User: The target is a SPOR domain-containing protein from Flavobacteriaceae.

Target sequence: MKYLGFLLLLISCNSSKDHFTDTLTYSDFERAQYADYYLVIPHKSFVYNDLKNTMLAINDQYHLEIDTMGRYFDKTKQQIVLPEENEDELYRGEYFPRRFESETLSIENAYFYTENTIEPKQYPTEMIVVSGMFANKSKADSLKTVLKGTYPKTYVLKSKIYIGCMH

Starting minibinder: SRRERRRRYRRFLIRFLHFLLQFAPPEVDPGEIVYHFIYYINRGDLEKFYEYVKENVPMHPRQEENFDRMFRRIREAKEEVEE

The two are predicted to dock like this:
Amino acid sequence: MKYLGFLLLLISCNSSKDHFTDTLTYSDFERAQYADYYLVIPHKSFVYNDLKNTMLAINDQYHLEIDTMGRYFDKTKQQIVLPEENEDELYRGEYFPRRFESETLSIENAYFYTENTIEPKQYPTEMIVVSGMFANKSKADSLKTVLKGTYPKTYVLKSKIYIGCMH
Amino acid sequence: SRRERRRRYRRFLIRFLHFLLQFAPPEVDPGEIVYHFIYYINRGDLEKFYEYVKENVPMHPRQEENFDRMFRRIREAKEEVEE
């Protein structure tokens, strides 16, 4: 499977303004901005296999594509991360989150998408199946309505996501 | 080469700020994070930027582990430039 779009965005953000000067300027970061996205979440769990089974069932029943973006559940780190052999020397073995509008299925670490980060969790990382991530709330609500037929706990999470390109 | 190591280090720094802005809670002003990053990094005070983040950017424990591992990689990249 290919994750070329995800990697190309990372490379694109990083490459074209790299001069030989060591000095950083504010203009290097002027594109910092956030957007609200609406995530459709049919299941959340501390148990990865529950999420995997849900994701596969939704894929089979509703024909939504799965796009893991090369990430997996690491039993030692107890969260979704990029593999250690990923080509990105900074991000390999770490969680690189889904940040783009998409109608694809993935399993994500819940802590990235919550707006409440003042109160750190007292227990292991919760994970979520994300069936879609939309800029348009109506699209998210439509998918939620469809999925609630089989997954009655499906909800929409509003999340403020950093969308800036740091180059 | 030394030039190549400096470019790699600069690339790591920019992408690390991107990581931090992705994970910062909404009550933290992203402009404050960028200001302190530029201020400390341009002065070679990578460790003081680390201290700023620990004091001012609350993080989930798993997110904090990611941050610490990534920061070690940045510190190593800086050391390679200085050799």

All structures and binding effects here are predicted from computer models, not measured.

The first round makes Y35G, H60K and N66Q in the binder. Y35 has no steady contact, H60 rests on the target's Y111, and N66 hydrogen-bonds to its Q79 and Y111. Would that upgrade predicted binding?

Model: No, it is a large predicted downgrade, so the starting design remains the template. G35 and K60 only graze the target, and Q66 switches to its E94. Weaker hold on Y111, or glycine loosening a helix, may be responsible.

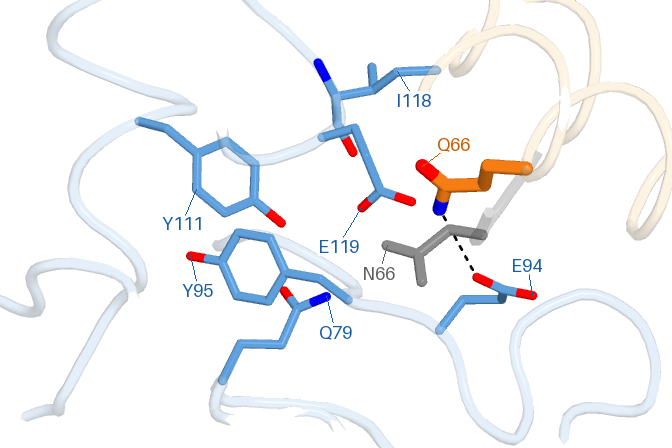
N66Q near target Q79, E94 and Y111, with the old side chain gray, the new orange and target residues blue. Dashes in these pictures mark polar contacts in a single prediction; the discussion ignores those that don't recur across predictions.

User: Take L17F, L21Q and P30T. L17 touches the target's F29, L21 its Y34 and Y162, and P30 its Y34. Which is predicted to bind more tightly, variant or template?

Model: The template, by a wide predicted margin. The variant finds no reliable pose. Perhaps polar replacements suit this aromatic surface poorly.

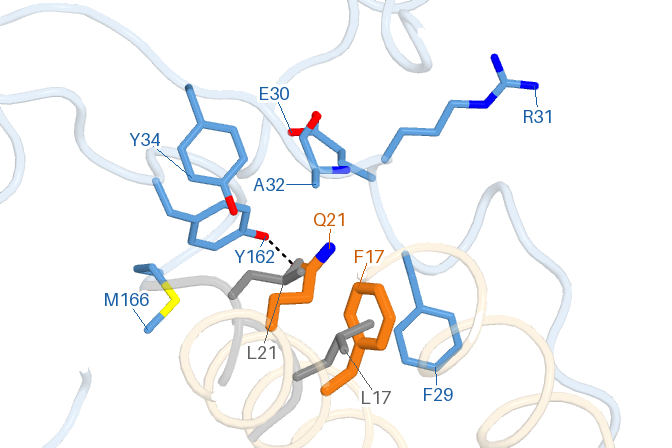
L21Q and L17F near target F29, Y34 and Y162.

User: Do R8S, F37R and R69L favour modelled binding? R8 pairs with the target's E89, F37 covers L24 and F29, and R69 pairs with E94 beside K77.

Model: They are predicted to disfavour it strongly, leaving the pose uncertain. Removing two salt bridges and putting charge on a hydrophobic patch could each contribute.

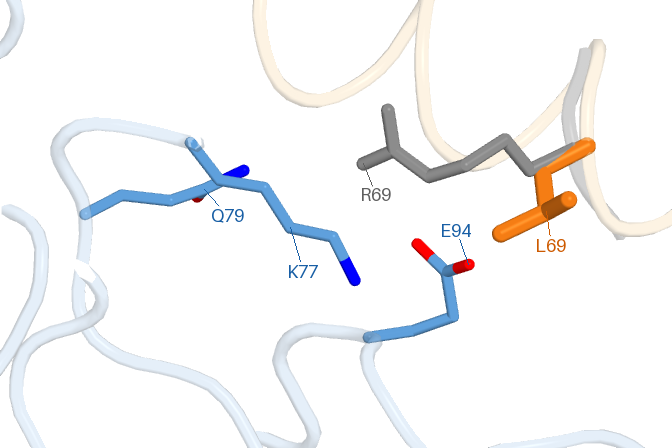
R69L, overlaid on the template's pose, near target K77 and E94.

User: Would the variant with R8N, L21F, I38L and R73V be predicted to bind less well? R8 and L21 sit as before, I38 touches the target's Y26 and F29, and R73 bonds to E94 and the backbone of L90 and R92.

Model: Yes, far less well in the prediction, with no dependable pose. Valine cannot make arginine's side-chain hydrogen bonds, though four simultaneous mutations obscure the cause.

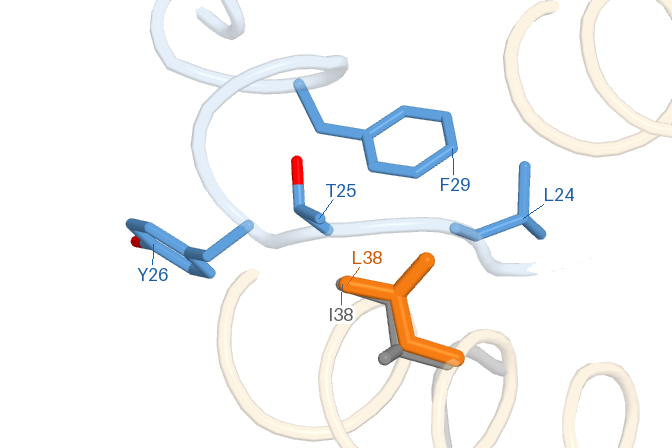
I38L, overlaid on the template's pose, near target Y26 and F29.

User: How would H18D, P26L and N66Q change the interaction? H18 lies against the target's Y162 and M166, P26 has no lasting contact, and N66 bonds to Q79 and Y111.

Model: They are predicted to strengthen it greatly, and this becomes the template. D18 forms a salt bridge with the target's R99 and a hydrogen bond to Y91. L26 reaches K160, while Q66 lies along E94 and bonds to Y95's backbone. The new charge pair plausibly helps, but no mutation is isolated.

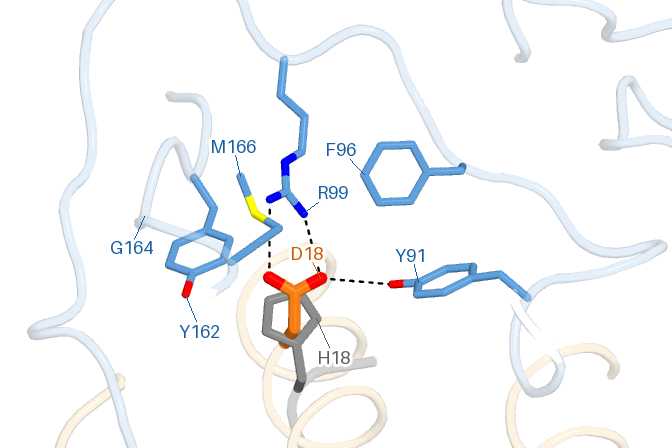
H18D near target Y91, R99 and Y162.

User: Are F19Y, E32D and R69K a gain or a loss? F19 contacts the target's Y91, E32 brushes Y3, and R69 pairs with E94.

Model: Seemingly neither: predicted binding is similar, and the template stays. Y19 only skims Y91 and D32 sits free. K69 keeps the salt bridge, suggesting either positive residue can serve.

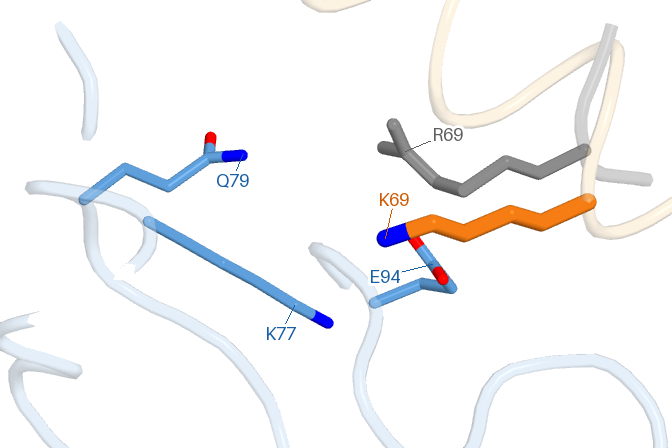
R69K near target K77 and E94.

User: Suppose we swap in L17N, Q66S and E82D. L17 touches the target's F29, Q66 spans E94 and Y95, and E82 makes no contact. Is that an upgrade?

Model: No, a predicted downgrade. N17 still meets F29, and D82 stays clear. S66 bonds to E94 but loses Y95, probably because serine is too short.

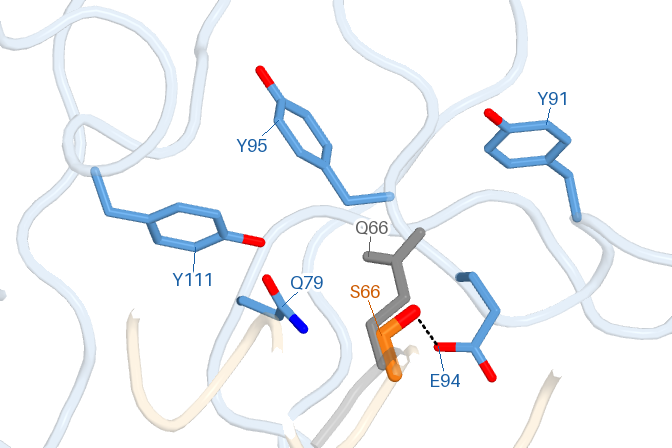
Q66S near target E94 and Y95.

User: Compare F12L, Q22S, H60K and R62P with the template. F12 touches the target's E89 and L90, and Q22 bonds to Y91 and R99. H60 and R62 flank Y111, with R62 also bonding to Y123 and T125. Which is expected to bind more tightly?

Model: The variant is predicted to, and it becomes the template. L12 keeps both contacts, and S22 gives up the hydrogen bonds but still touches the target's F112 and Y162. K60 bonds to the backbone of Y111 and T114, while P62 nestles against Y111 and P124. Those backbone bonds and a proline steadying the helix's start may explain the gain.

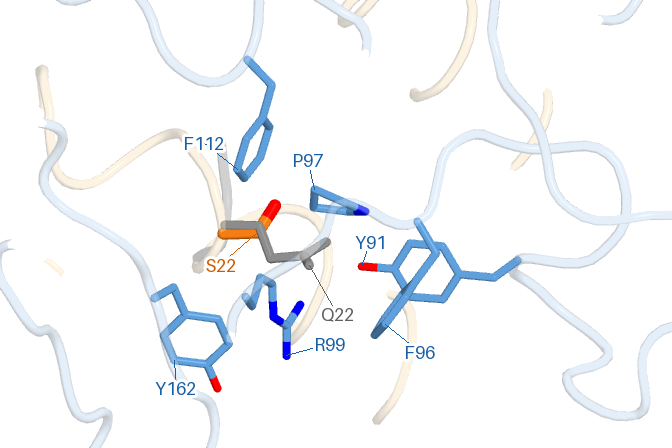
Q22S near target Y91, R99, F112 and Y162.

User: Do H36N, Q63E and M70Q favour or disfavour computed binding? H36 has no regular partner, Q63 touches the target's Y111, and M70 rests on L90, Y91 and E94.

Model: They strongly disfavour predicted binding, and no convincing pose emerges. Losing methionine's hydrophobic packing is one possible cause.

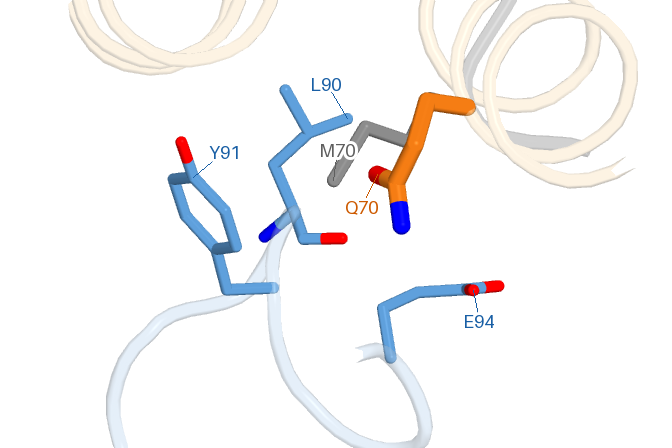
M70Q, overlaid on the template's pose, near target L90, Y91 and E94.

User: Is the variant with R8S, F37Y, R69E and R73K predicted to bind less well? R8 and R69 pair with the target's E89 and E94, F37 covers L24 and F29, and R73 grips the backbone of E89, L90 and R92.

Model: Yes, much less well by prediction, without a trustworthy pose. E69 would likely repel the target's E94, and lysine offers fewer hydrogen bonds than arginine.

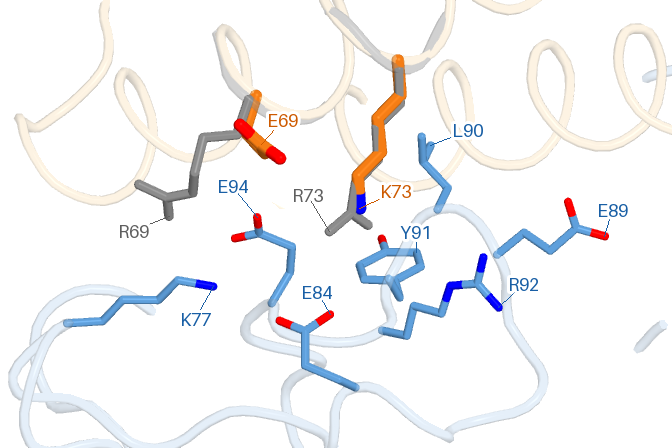
R73K and R69E, overlaid on the template's pose, near target E89, L90, R92 and E94.

User: What would R10Y, I14A, L17K and F19Y do? R10 pairs with the target's D28 and bonds to the backbone of D22 and T23. I14 and L17 touch F29, and F19 touches Y91.

Model: Predicted binding hardly changes, so the template stays. The pose shifts: Y10 meets the target's F6, A14 grazes L10, K17 pairs with E30, and Y19 keeps Y91. New contacts may offset the lost ones.

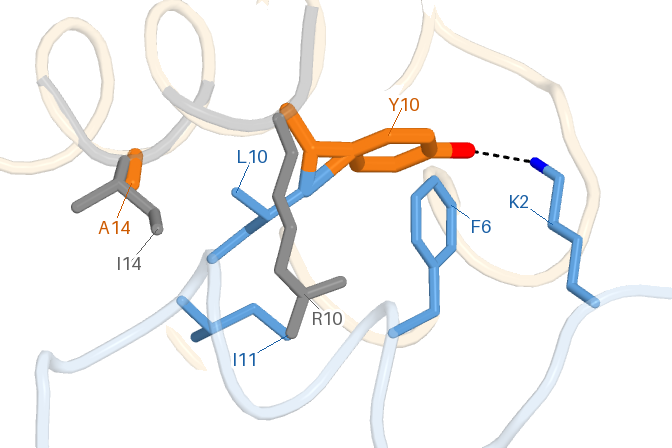
R10Y and I14A, with the old binder overlaid on the new pose, near target F6 and L10.

User: Are E32K, V34I and M70Q a gain or a loss? E32 sits free, V34 touches the target's Y26, and M70 spans L90, Y91 and E94.

Model: A predicted loss. K32 stays free and I34 adds the target's F29, but Q70 retains only L90. Glutamine seems a poor substitute for methionine's broad packing.

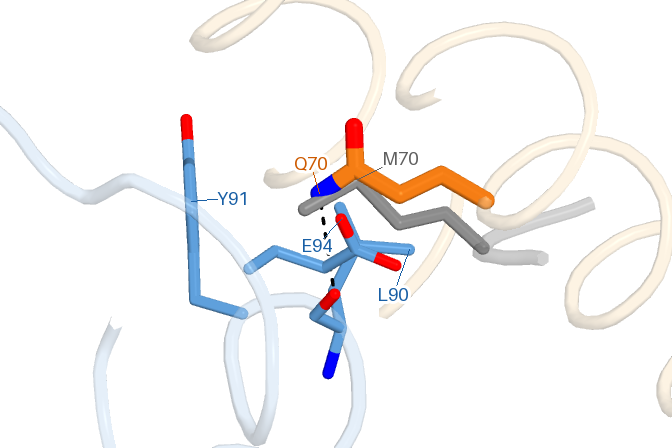
M70Q near target L90, Y91 and E94.

User: Suppose we make L12Y, L13Y, L26M and Y35K. L12 touches the target's E89 and L90, L13 nothing consistently, L26 touches E115 and K160, and Y35 grazes Y26. An upgrade?

Model: No, a large predicted downgrade. Y12 bonds to the target's E89 but leaves L90, as do the binder's R15 and F16. Y13 gains L24, M26 trades E115 for Y34, and K35 still grazes Y26. Uncovering L90 may be the main cost.

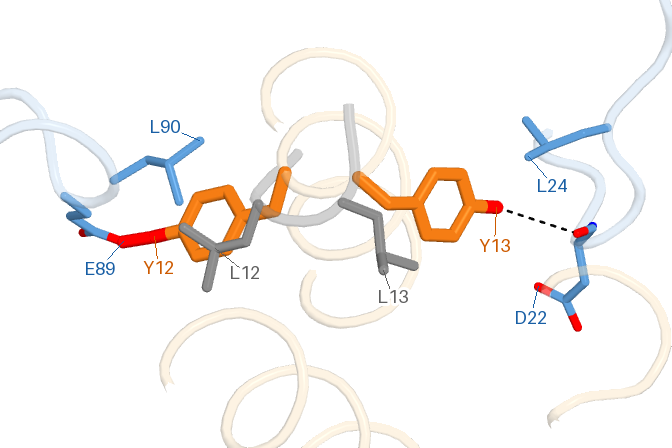
L12Y and L13Y near target L24, E89 and L90.

User: Now R6E, I14N and F37D. R6 pairs with the target's D22, I14 touches F29, and F37 covers L24 and F29. Is the variant or the template predicted to bind more tightly?

Model: The template, according to the prediction. The pose shifts, E6 and D37 lose contact, N14 merely brushes the target's H167, and the binder's R10 lets go of D28. Added negative charge probably suits neither the acidic nor the hydrophobic residues here.

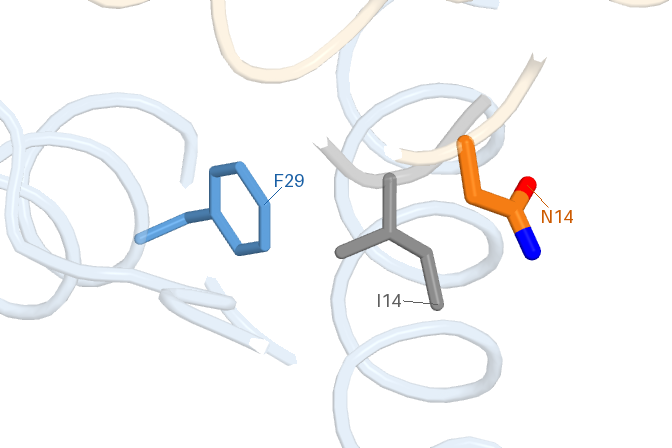
I14N near target F29.

User: Do R6E, F37L and M70Y favour modelled binding? R6 pairs with the target's D22, F37 covers L24 and F29, and M70 spans L90, Y91 and E94.

Model: They are predicted to disfavour it heavily. E6 loses its partner, L37 scarcely reaches the target's F29, and Y70 holds only L90. Hydrophobic character alone seems insufficient without the right shape.

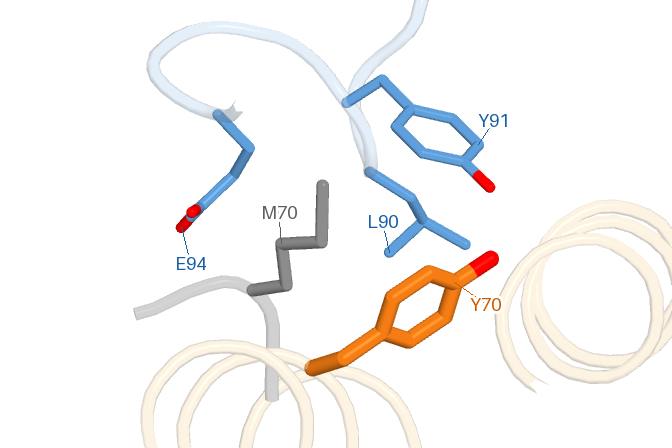
M70Y near target L90, Y91 and E94.

User: Which design comes out best, and what does this target want?

Model: The round eight template, carrying F12L, H18D, Q22S, P26L, H60K, R62P and N66Q, is predicted to bind far better than the start.

Final sequence: SRRERRRRYRRLLIRFLDFLLSFAPLEVDPGEIVYHFIYYINRGDLEKFYEYVKENVPMKPPQEEQFDRMFRRIREAKEEVEE

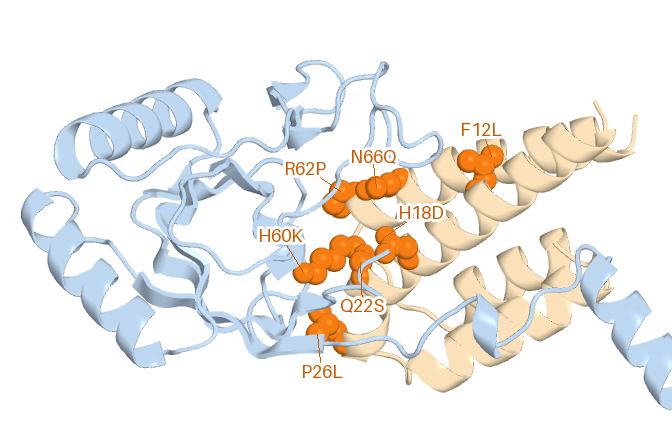
The final complex, with the target pale blue, the binder pale orange and mutated side chains as orange spheres.

The predictions favour two hydrophobic anchors: the binder's F37, supported by I38 and I41, on the target's L24 and F29, and M70, with L12 and F16, around its L90. Every variant replacing F37 or M70 fares worse, though always alongside other mutations.

They also favour matched charges: binder R6, R8, R15 and a positive residue at 69 facing target D22, E89, D88 and E94, and binder D18 facing R99. Long polar side chains at binder positions 60, 66 and 73 reach the target's backbone, while L21 and P62 pack against its aromatic rings. Binder positions 10, 14, 17 and 19 appear more negotiable.

The models suggest avoiding acids opposite the target's acidic loops, polar or reshaped anchors, and mutations that expose its L90.